Q: The target is a Lar family restriction alleviation protein from Streptomycetaceae: MQALKASWGDWMAAFQQRYDRLPRTAPDVRCPNCGARELNLTFCGLPADRVGYASFWCDGCLTGIHLSRCAVPDDVPMDSVHTPVEERTAHTPNYVLVWPTDEDE

The starting nanobody, numbered sequentially along its chain: QVQLQESGGGLVQAGGSLRLSCAVSGISVSDAGVYWYRQAPGKQRELVAIIFTRGLLVYADSAKGRFTISRDNTKNTVYLQMDNLKPEDTAVYYCNAWYDGANYWGQGTQVTVSS

Computed backbone of the complex, before any changes:
């Protein structure tokens, strides 16, 4: 059993920092779990309706979060669920999910 | 000093609507991620909805299609519009702002939904 180091709150803080930089890169935002500069953020769903999900993970430790019910602003790129996976702009790996929990803040 | 003040709670019949407000002072609300949480007696605090600085909205499954989060920058206030309320929505609702590496909490507003 692998203990997770960073909390959901830590991941949400990193998510906010990374999201605020879009469409630019954010090399100064490190993984809250392992410290690596390997964070990835993608949105996928229904671009016409601007609804979908976000995947946010670190390639260094293969840990991250999933935000399943997003209303995505028009200026944020998103893939369509109707686009074949091989044609999408991002290729999301399997990663360990950190869940919202009853953690002290 | 950053301060948050919730308002708009109260007693409402099932199927009804309420709009909660989170008035923010000390910072511009447009510079913060603002979260709504709720906590019912004997239960753990749970996320309801988030509005991020650049307009990304996130909803918990429990809020599915019934709740809408929004922001009014001129009033420096975040809202939670709650429609089609159910008795299981009864809880104290808290707003939480995440700004510059720290988070801030309001004191909560009670929502009670009668059957």
């Amino acid at each position: 059993m692998q203990a997770l180091k960073a909390s959901w709150g830590d991941w949400m803080a990193a998510f906010q920092q990374r999201y605020d930089r879009l469409p630019r890169t954010a090399p100064d935002v490190r993984c809250p779990n392992c410290g690596a500069r390997e964070l990835n953020l993608t949105f996928c769903g229904l671009p016409a309706d601007r609804v979908g999900y976000a995947s946010f993970w670190c390639d260094g430790c293969l840990t991250g979060i999933h935000l399943s019910r997003c209303a995505v602003p028009d200026d944020v790129p998103m893939d369509s669920v109707h686009t074949p996976v091989e044609e999408r702009t991002a290729h999301t790996p399997n990663y360990v999910l950190v869940w919202p929990t009853d953690e002290d803040e | 000093q950053v301060q948050l003040q919730e308002s708009g709670g109260g007693l409402v019949q099932a199927g009804g609507s309420l709009r909660l407000s989170c008035a923010v002072s000390g910072i511009s609300v447009s510079d913060a991620g603002v979260y709504w949480y709720r906590q019912a007696p004997g239960k753990q605090r749970e996320l309801v909805a988030i509005i991020f600085t650049r307009g990304l909205l996130v909803y918990a499954d429990s809020a599915k299609g019934r709740f809408t989060i929004s922001r009014d920058n001129t009033k420096n206030t975040v809202y939670l519009q709650m429609d089609n309320l159910k008795p299981e929505d009864t809880a104290v609702y808290y707003c939480n702002a995440w700004y510059d590496g720290a988070n801030y909490w309001g004191q909560g507003t009670q929502v009670t939904v009668s059957s």

A: All structures and effects described here come from prediction and may not reflect real binding.

Q: Rank Y59P against the starting parent sequence: which binds the target more strongly?

A: The parent is predicted to bind far more strongly. Its Tyr59, in CDR2, forms a backbone-to-backbone hydrogen bond with target Arg69, whereas the candidate has no reliable pose. Proline lacks an amide hydrogen and restricts the backbone, which probably disrupts this pairing.

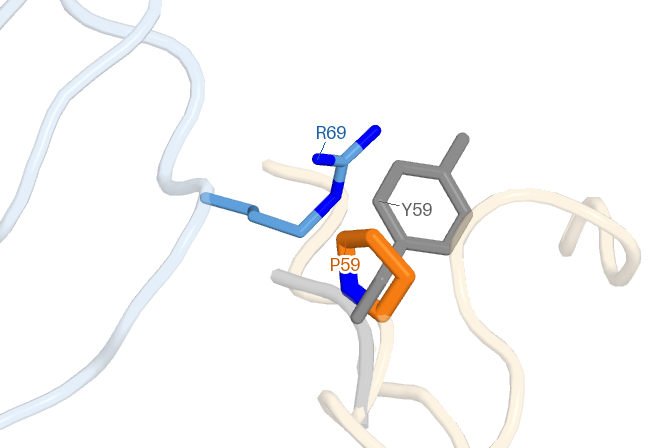
Y59P beside target Arg69, with the old side chain gray, the new one orange and target residues blue. The close-ups each come from a single predicted structure, whose polar contacts are dashed; the text goes by what most predictions agree on, which may be fewer bonds.

Q: Is binding enhanced by L57I, also in CDR2?

A: No, predicted binding is essentially unaltered. Isoleucine keeps the backbone hydrogen bond to target Ala71 but loses leucine's packing against that residue, so the packing seems dispensable.

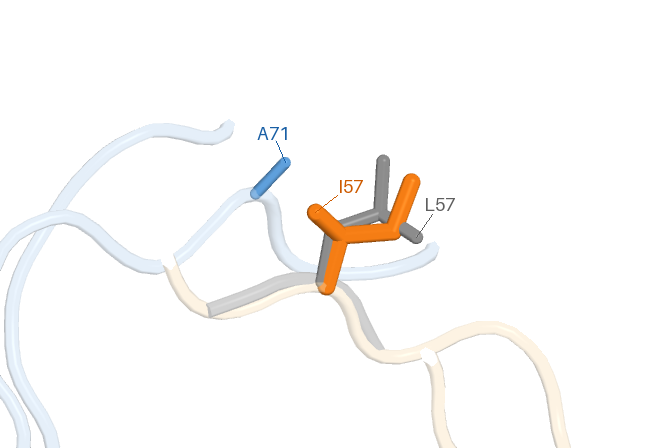
L57I beside target Ala71.

Q: Is F52Y a gain-of-affinity substitution?

A: No, it sharply reduces predicted affinity. The binder's Phe52, in CDR2, rests against Met12, Phe15, Gln16 and Tyr19 on a target helix. With tyrosine, the model cannot place the binder with confidence. The added hydroxyl may be hard to accommodate on this largely nonpolar patch.

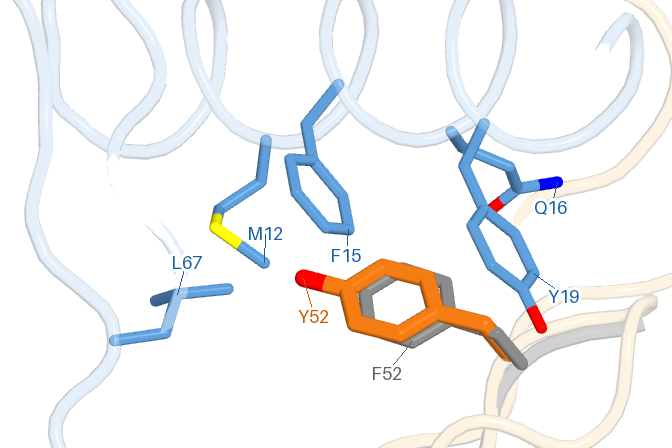
F52Y overlaid on the parent's pose, with target Met12, Phe15, Gln16, Tyr19 and Leu67.

Q: True or false: L57T would outperform the parent sequence.

A: False, it is expected to underperform badly, with no dependable binding mode. Threonine branches near the backbone just as the tolerated isoleucine does, so its polarity is the likelier problem beside target Ala71.

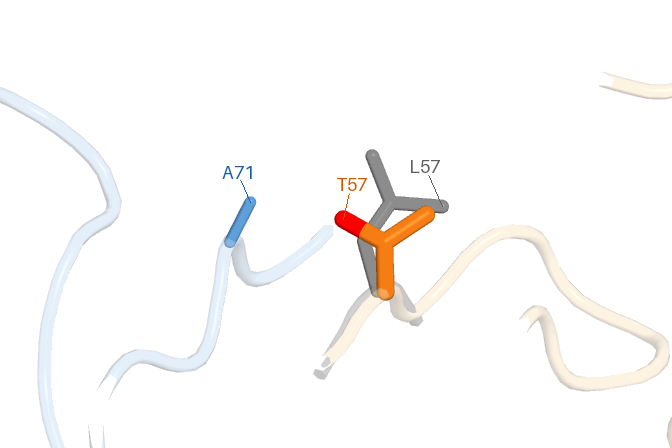
L57T beside target Ala71.

Q: Predict the outcome of G55L on complex formation.

A: Complex formation is predicted to be strongly disfavoured. Gly55, in CDR2, only grazes target Tyr19, Ala71 and Pro73, and the leucine candidate has no convincing pose. Its branched side chain may fit poorly here, though the contacts do not establish a cause.

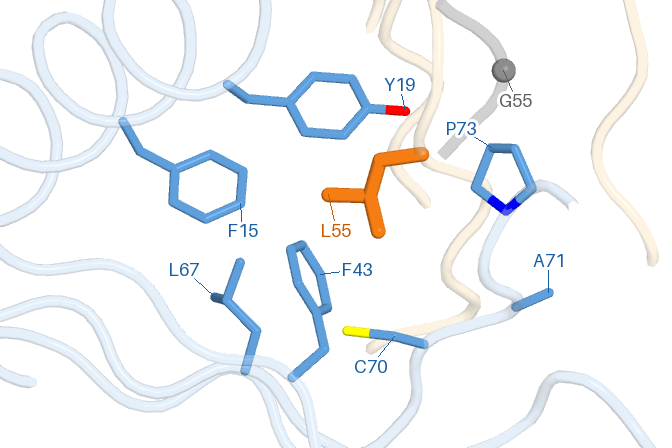
G55L overlaid on the parent's pose, with nearby target residues including Tyr19, Ala71 and Pro73.

Q: What does G55Y mean for target engagement?

A: Engagement is predicted to be much weaker, again without a trustworthy pose. A rigid aromatic ring may be difficult to fit where glycine lay near target Ala71 and Pro73.

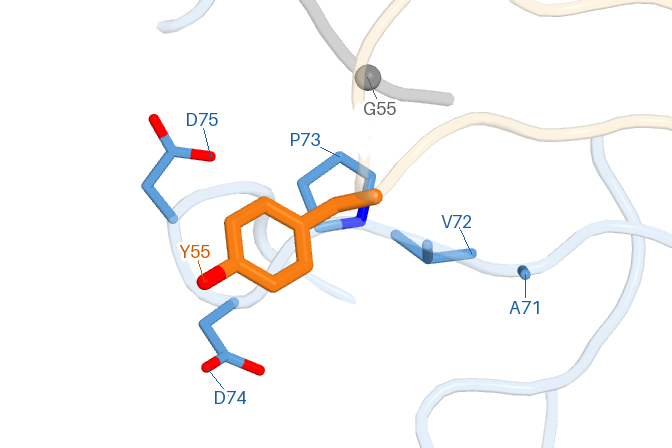
G55Y overlaid on the parent's pose, with target Ala71, Val72, Pro73, Asp74 and Asp75.

Q: Which binds more strongly, G33E or the parent sequence?

A: The parent, by a wide predicted margin. Gly33, in CDR1, just brushes target Gln16, and glutamate leaves the placement of the binder uncertain. A long, charged side chain may not fit so close to the helix.

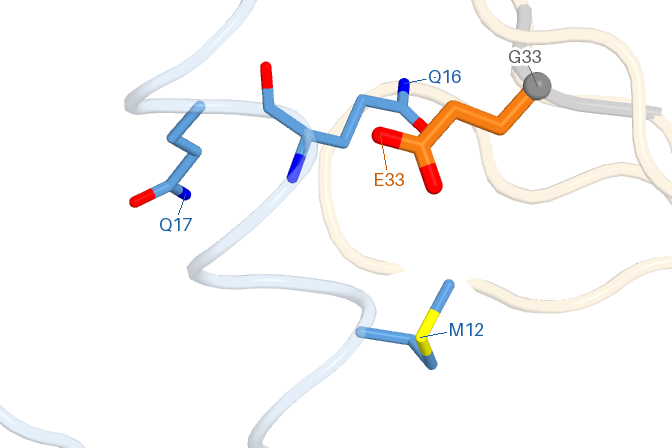
G33E overlaid on the parent's pose, with target Met12, Gln16 and Gln17.

Q: Does L57E enhance binding?

A: No, predicted binding is greatly diminished, and no credible pose emerges. Glutamate puts a charge where leucine lay against the methyl group of target Ala71. Together with threonine, it suggests that this position needs a nonpolar side chain.

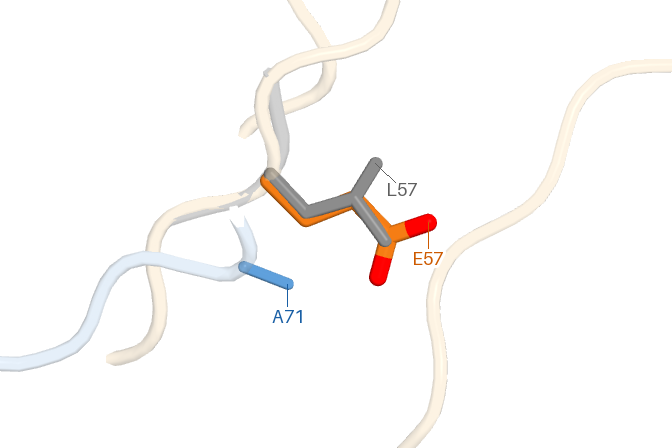
L57E overlaid on the parent's pose, beside target Ala71.

Q: Is W98I, in CDR3, a gain-of-affinity substitution?

A: Yes, predicted affinity improves. Tryptophan packs against target Ala13 and hydrogen-bonds to Gln16 through its backbone. Isoleucine keeps both contacts and also packs against Met12 and Gln16, suggesting that a compact aliphatic group fits the helix better.

Elsewhere, the binder's Tyr35 gains a hydrogen bond to target Gln16, its Arg45 forms a salt bridge with Asp102, and its Phe52 reaches Leu67. This candidate becomes the parent sequence.

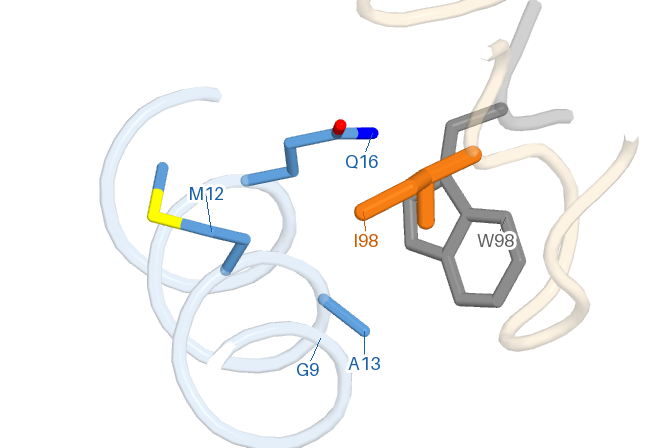
W98I with target Gly9, Met12, Ala13 and Gln16.

Q: True or false: adding Y59F would outperform this parent.

A: False, the two are predicted to tie. The backbone bond to target Arg69 survives, so the hydroxyl appears unnecessary. The binder's Gly33 gains a backbone hydrogen bond to target Gln16, while the new salt bridge to Asp102 and the packing on Leu67 disappear. Tyr59 stays.

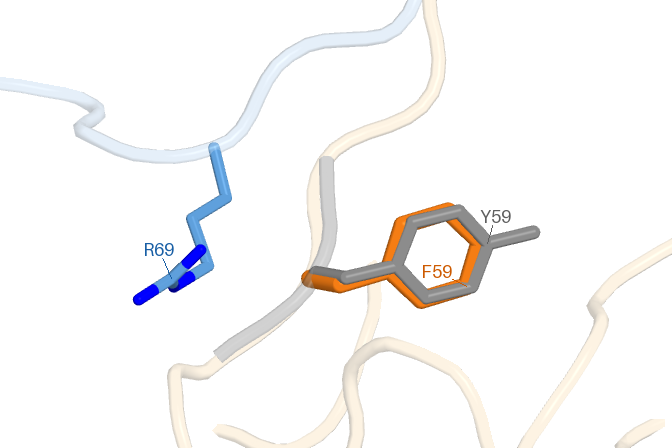
Y59F beside target Arg69.

Q: How does N103S, in CDR3, affect complex formation?

A: Complex formation is predicted to be favoured. Asparagine makes only glancing contact with target Gly9, and serine has no persistent partner. The binder also loses Arg45's packing on target Asp102, Phe52's packing on Leu67 and Asp61's salt bridge with Arg69. These contacts do not explain the gain. The parent sequence now carries W98I/N103S.

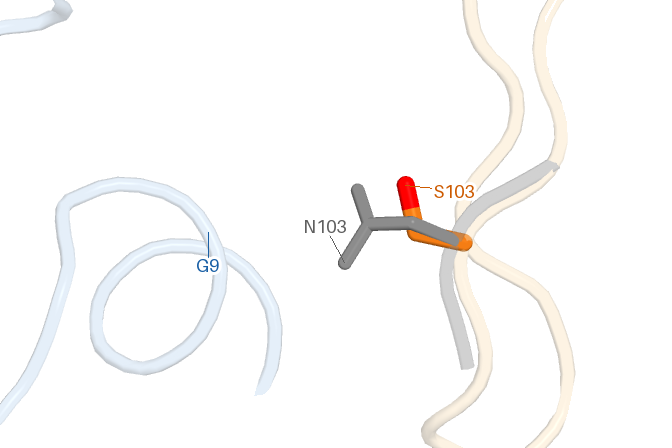
N103S near target Gly9.

Q: Predict the consequence of F52M for target engagement.

A: The prediction is stronger engagement. Methionine keeps phenylalanine's packing against target Phe15, Gln16 and Tyr19, but gives up Met12. Next door, the binder's Thr53 gains a backbone hydrogen bond to target Tyr19. Its Arg54 loses a backbone hydrogen bond and packing with Tyr19, as well as a bond to the backbone of Asp20.

A flexible, nonpolar side chain may let CDR2 settle more comfortably against the helix. The parent sequence becomes F52M/W98I/N103S.

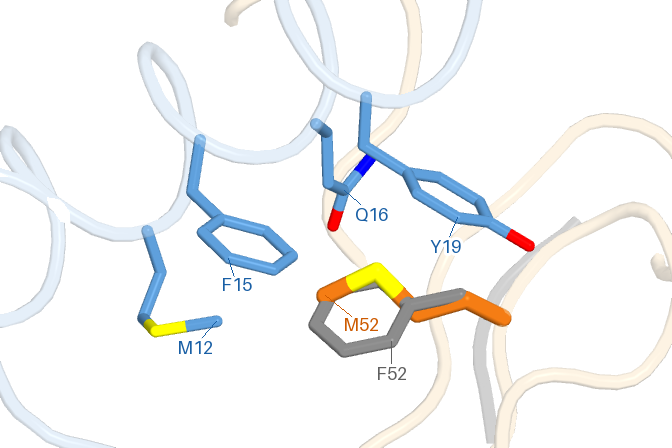
F52M with target Met12, Phe15, Gln16 and Tyr19.

Q: How does A32G, in CDR1, rank against that parent?

A: They look equivalent in the model. Alanine has no lasting target contact, and glycine only skims target Gln16. The binder's Gly33 gains a backbone hydrogen bond to Gln16 and its Arg54 packs against Pro73, with no evident benefit. Ala32 stays.

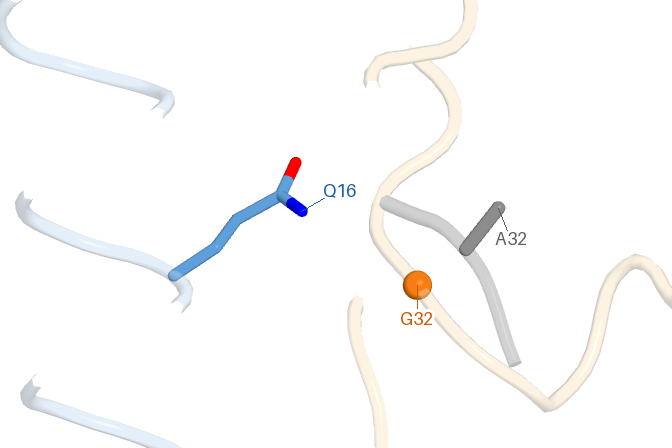
A32G near target Gln16.

Q: Is binding enhanced by G33Q?

A: No, it is predicted to be severely diminished, with no well-defined pose. Glutamine is about the size of glutamate but neutral, so charge alone is an unlikely explanation at this position. The approach to target Gln16 probably needs glycine's small size or backbone freedom.

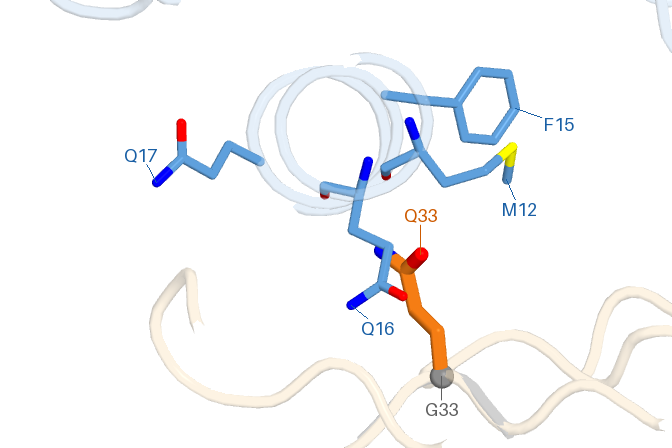
G33Q overlaid on the parent's pose, with target Met12, Phe15, Gln16 and Gln17.

Q: Does L57V bring a gain in affinity?

A: No, computed affinity is about the same. Like isoleucine, valine keeps the backbone bond to target Ala71 and loses the packing. It has nearly the shape of threonine, which supports the inference that polarity is what this site rejects. Leu57 stays.

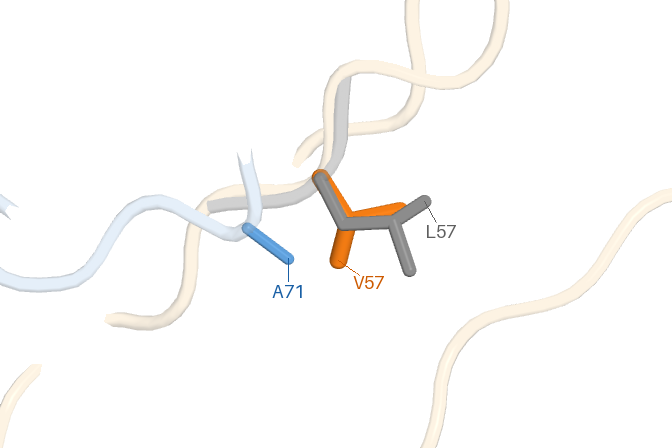
L57V beside target Ala71.

Q: True or false: Y59N would outperform the parent sequence.

A: False, a tie is expected. Asparagine preserves the backbone pairing with target Arg69 and adds another hydrogen bond to that residue. With both phenylalanine and asparagine tolerated, but not proline, the backbone seems to matter more than the side chain. The parent is unchanged.

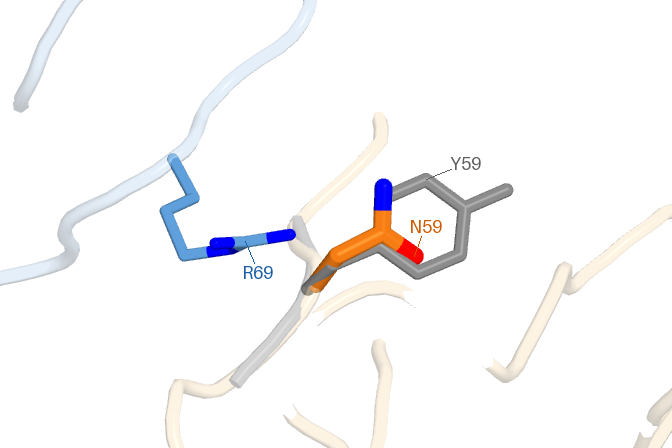
Y59N beside target Arg69.

Q: Predict the outcome of I98F on complex formation.

A: Complex formation is predicted to be disfavoured. Phenylalanine still packs against target Ala13 and Gln16, but loses isoleucine's contact with Met12 and its backbone hydrogen bond to Gln16. Both aromatic residues trail isoleucine here, which suggests that shape matters more than hydrophobic bulk.

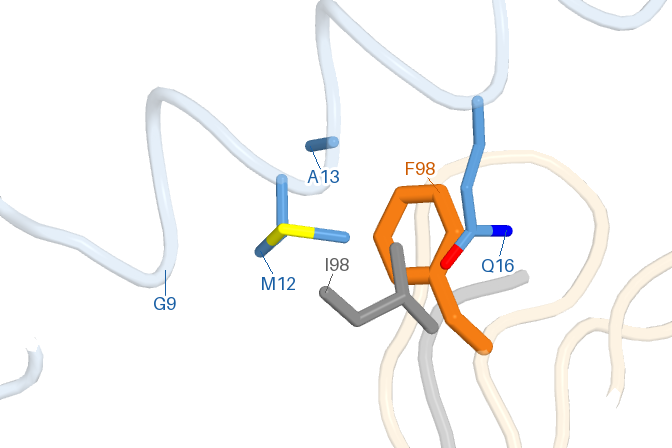
I98F with target Gly9, Met12, Ala13 and Gln16.

Q: What is the consequence of L56V for target engagement?

A: Far weaker engagement is predicted. Leu56, in CDR2, nestles among target Phe15, Tyr19, Phe43 and Pro73, while the valine candidate finds no reliable pose. Valine is shorter and branches earlier, so it probably cannot fill this hydrophobic pocket.

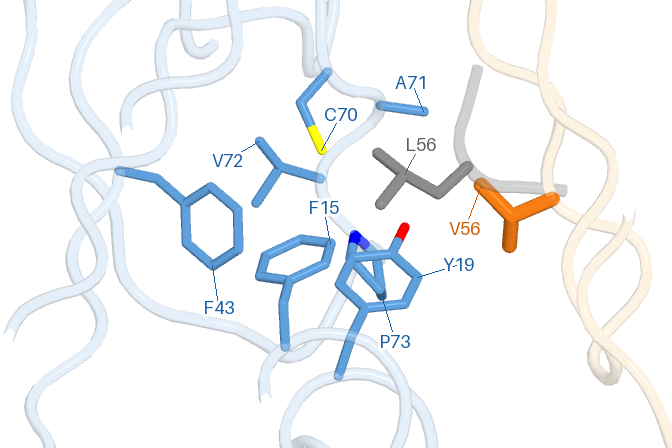
L56V with surrounding target residues including Phe15, Tyr19, Phe43 and Pro73.

Q: Rank G55M against the parent sequence: which binds more strongly?

A: Neither; their predicted binding is comparable. Methionine, like glycine, only grazes target Ala71 and Pro73, and the binder's Arg54 gains packing against Pro73. Position 55 can therefore accept a side chain. Methionine's unbranched flexibility may help where leucine and tyrosine fare badly, but those candidates come from a different parent, so the comparison is uncertain. Gly55 stays.

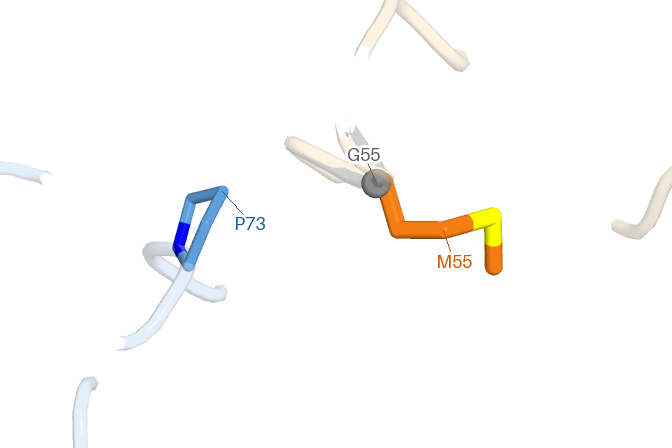
G55M near target Pro73.

Q: Which design is best overall?

A: F52M/W98I/N103S, which has a confidently modelled interface and is predicted to bind far better than the starting nanobody: QVQLQESGGGLVQAGGSLRLSCAVSGISVSDAGVYWYRQAPGKQRELVAIIMTRGLLVYADSAKGRFTISRDNTKNTVYLQMDNLKPEDTAVYYCNAIYDGASYWGQGTQVTVSS

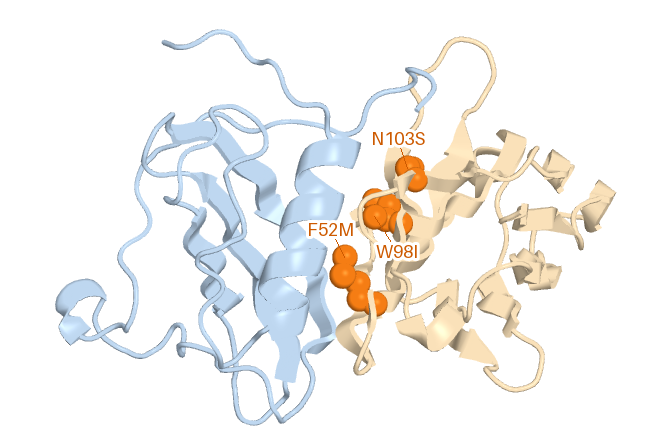
The final complex, with the target pale blue, the binder pale orange and the side chains that differ from the start as orange spheres.

Q: What does this target want from a binder?

A: The predictions favour well-fitted nonpolar side chains against its helical face. Binder Met52 covers target Phe15, Gln16 and Tyr19, Ile98 covers Met12, Ala13 and Gln16, and Leu56 occupies the pocket beside Phe43. Around them, binder Tyr35, Tyr37 and Thr53 hydrogen-bond to target Gln16, Trp8 and Asp20, respectively, though no candidate probes those three binder positions.

Along the target's strand, the predictions favour backbone pairing from binder positions 57 and 59 to Ala71 and Arg69. Position 57 suits leucine, isoleucine or valine, while 59 accepts aromatic or polar side chains. Glycine is preferred at 33, glycine or methionine serves at 55, and serine is favoured over asparagine at 103 for reasons that remain unclear.

The predictions argue against proline at 59, polar or charged residues at 57, shortening Leu56, tyrosine at 52, aromatic rings at 98, long side chains at 33, and leucine or tyrosine at 55.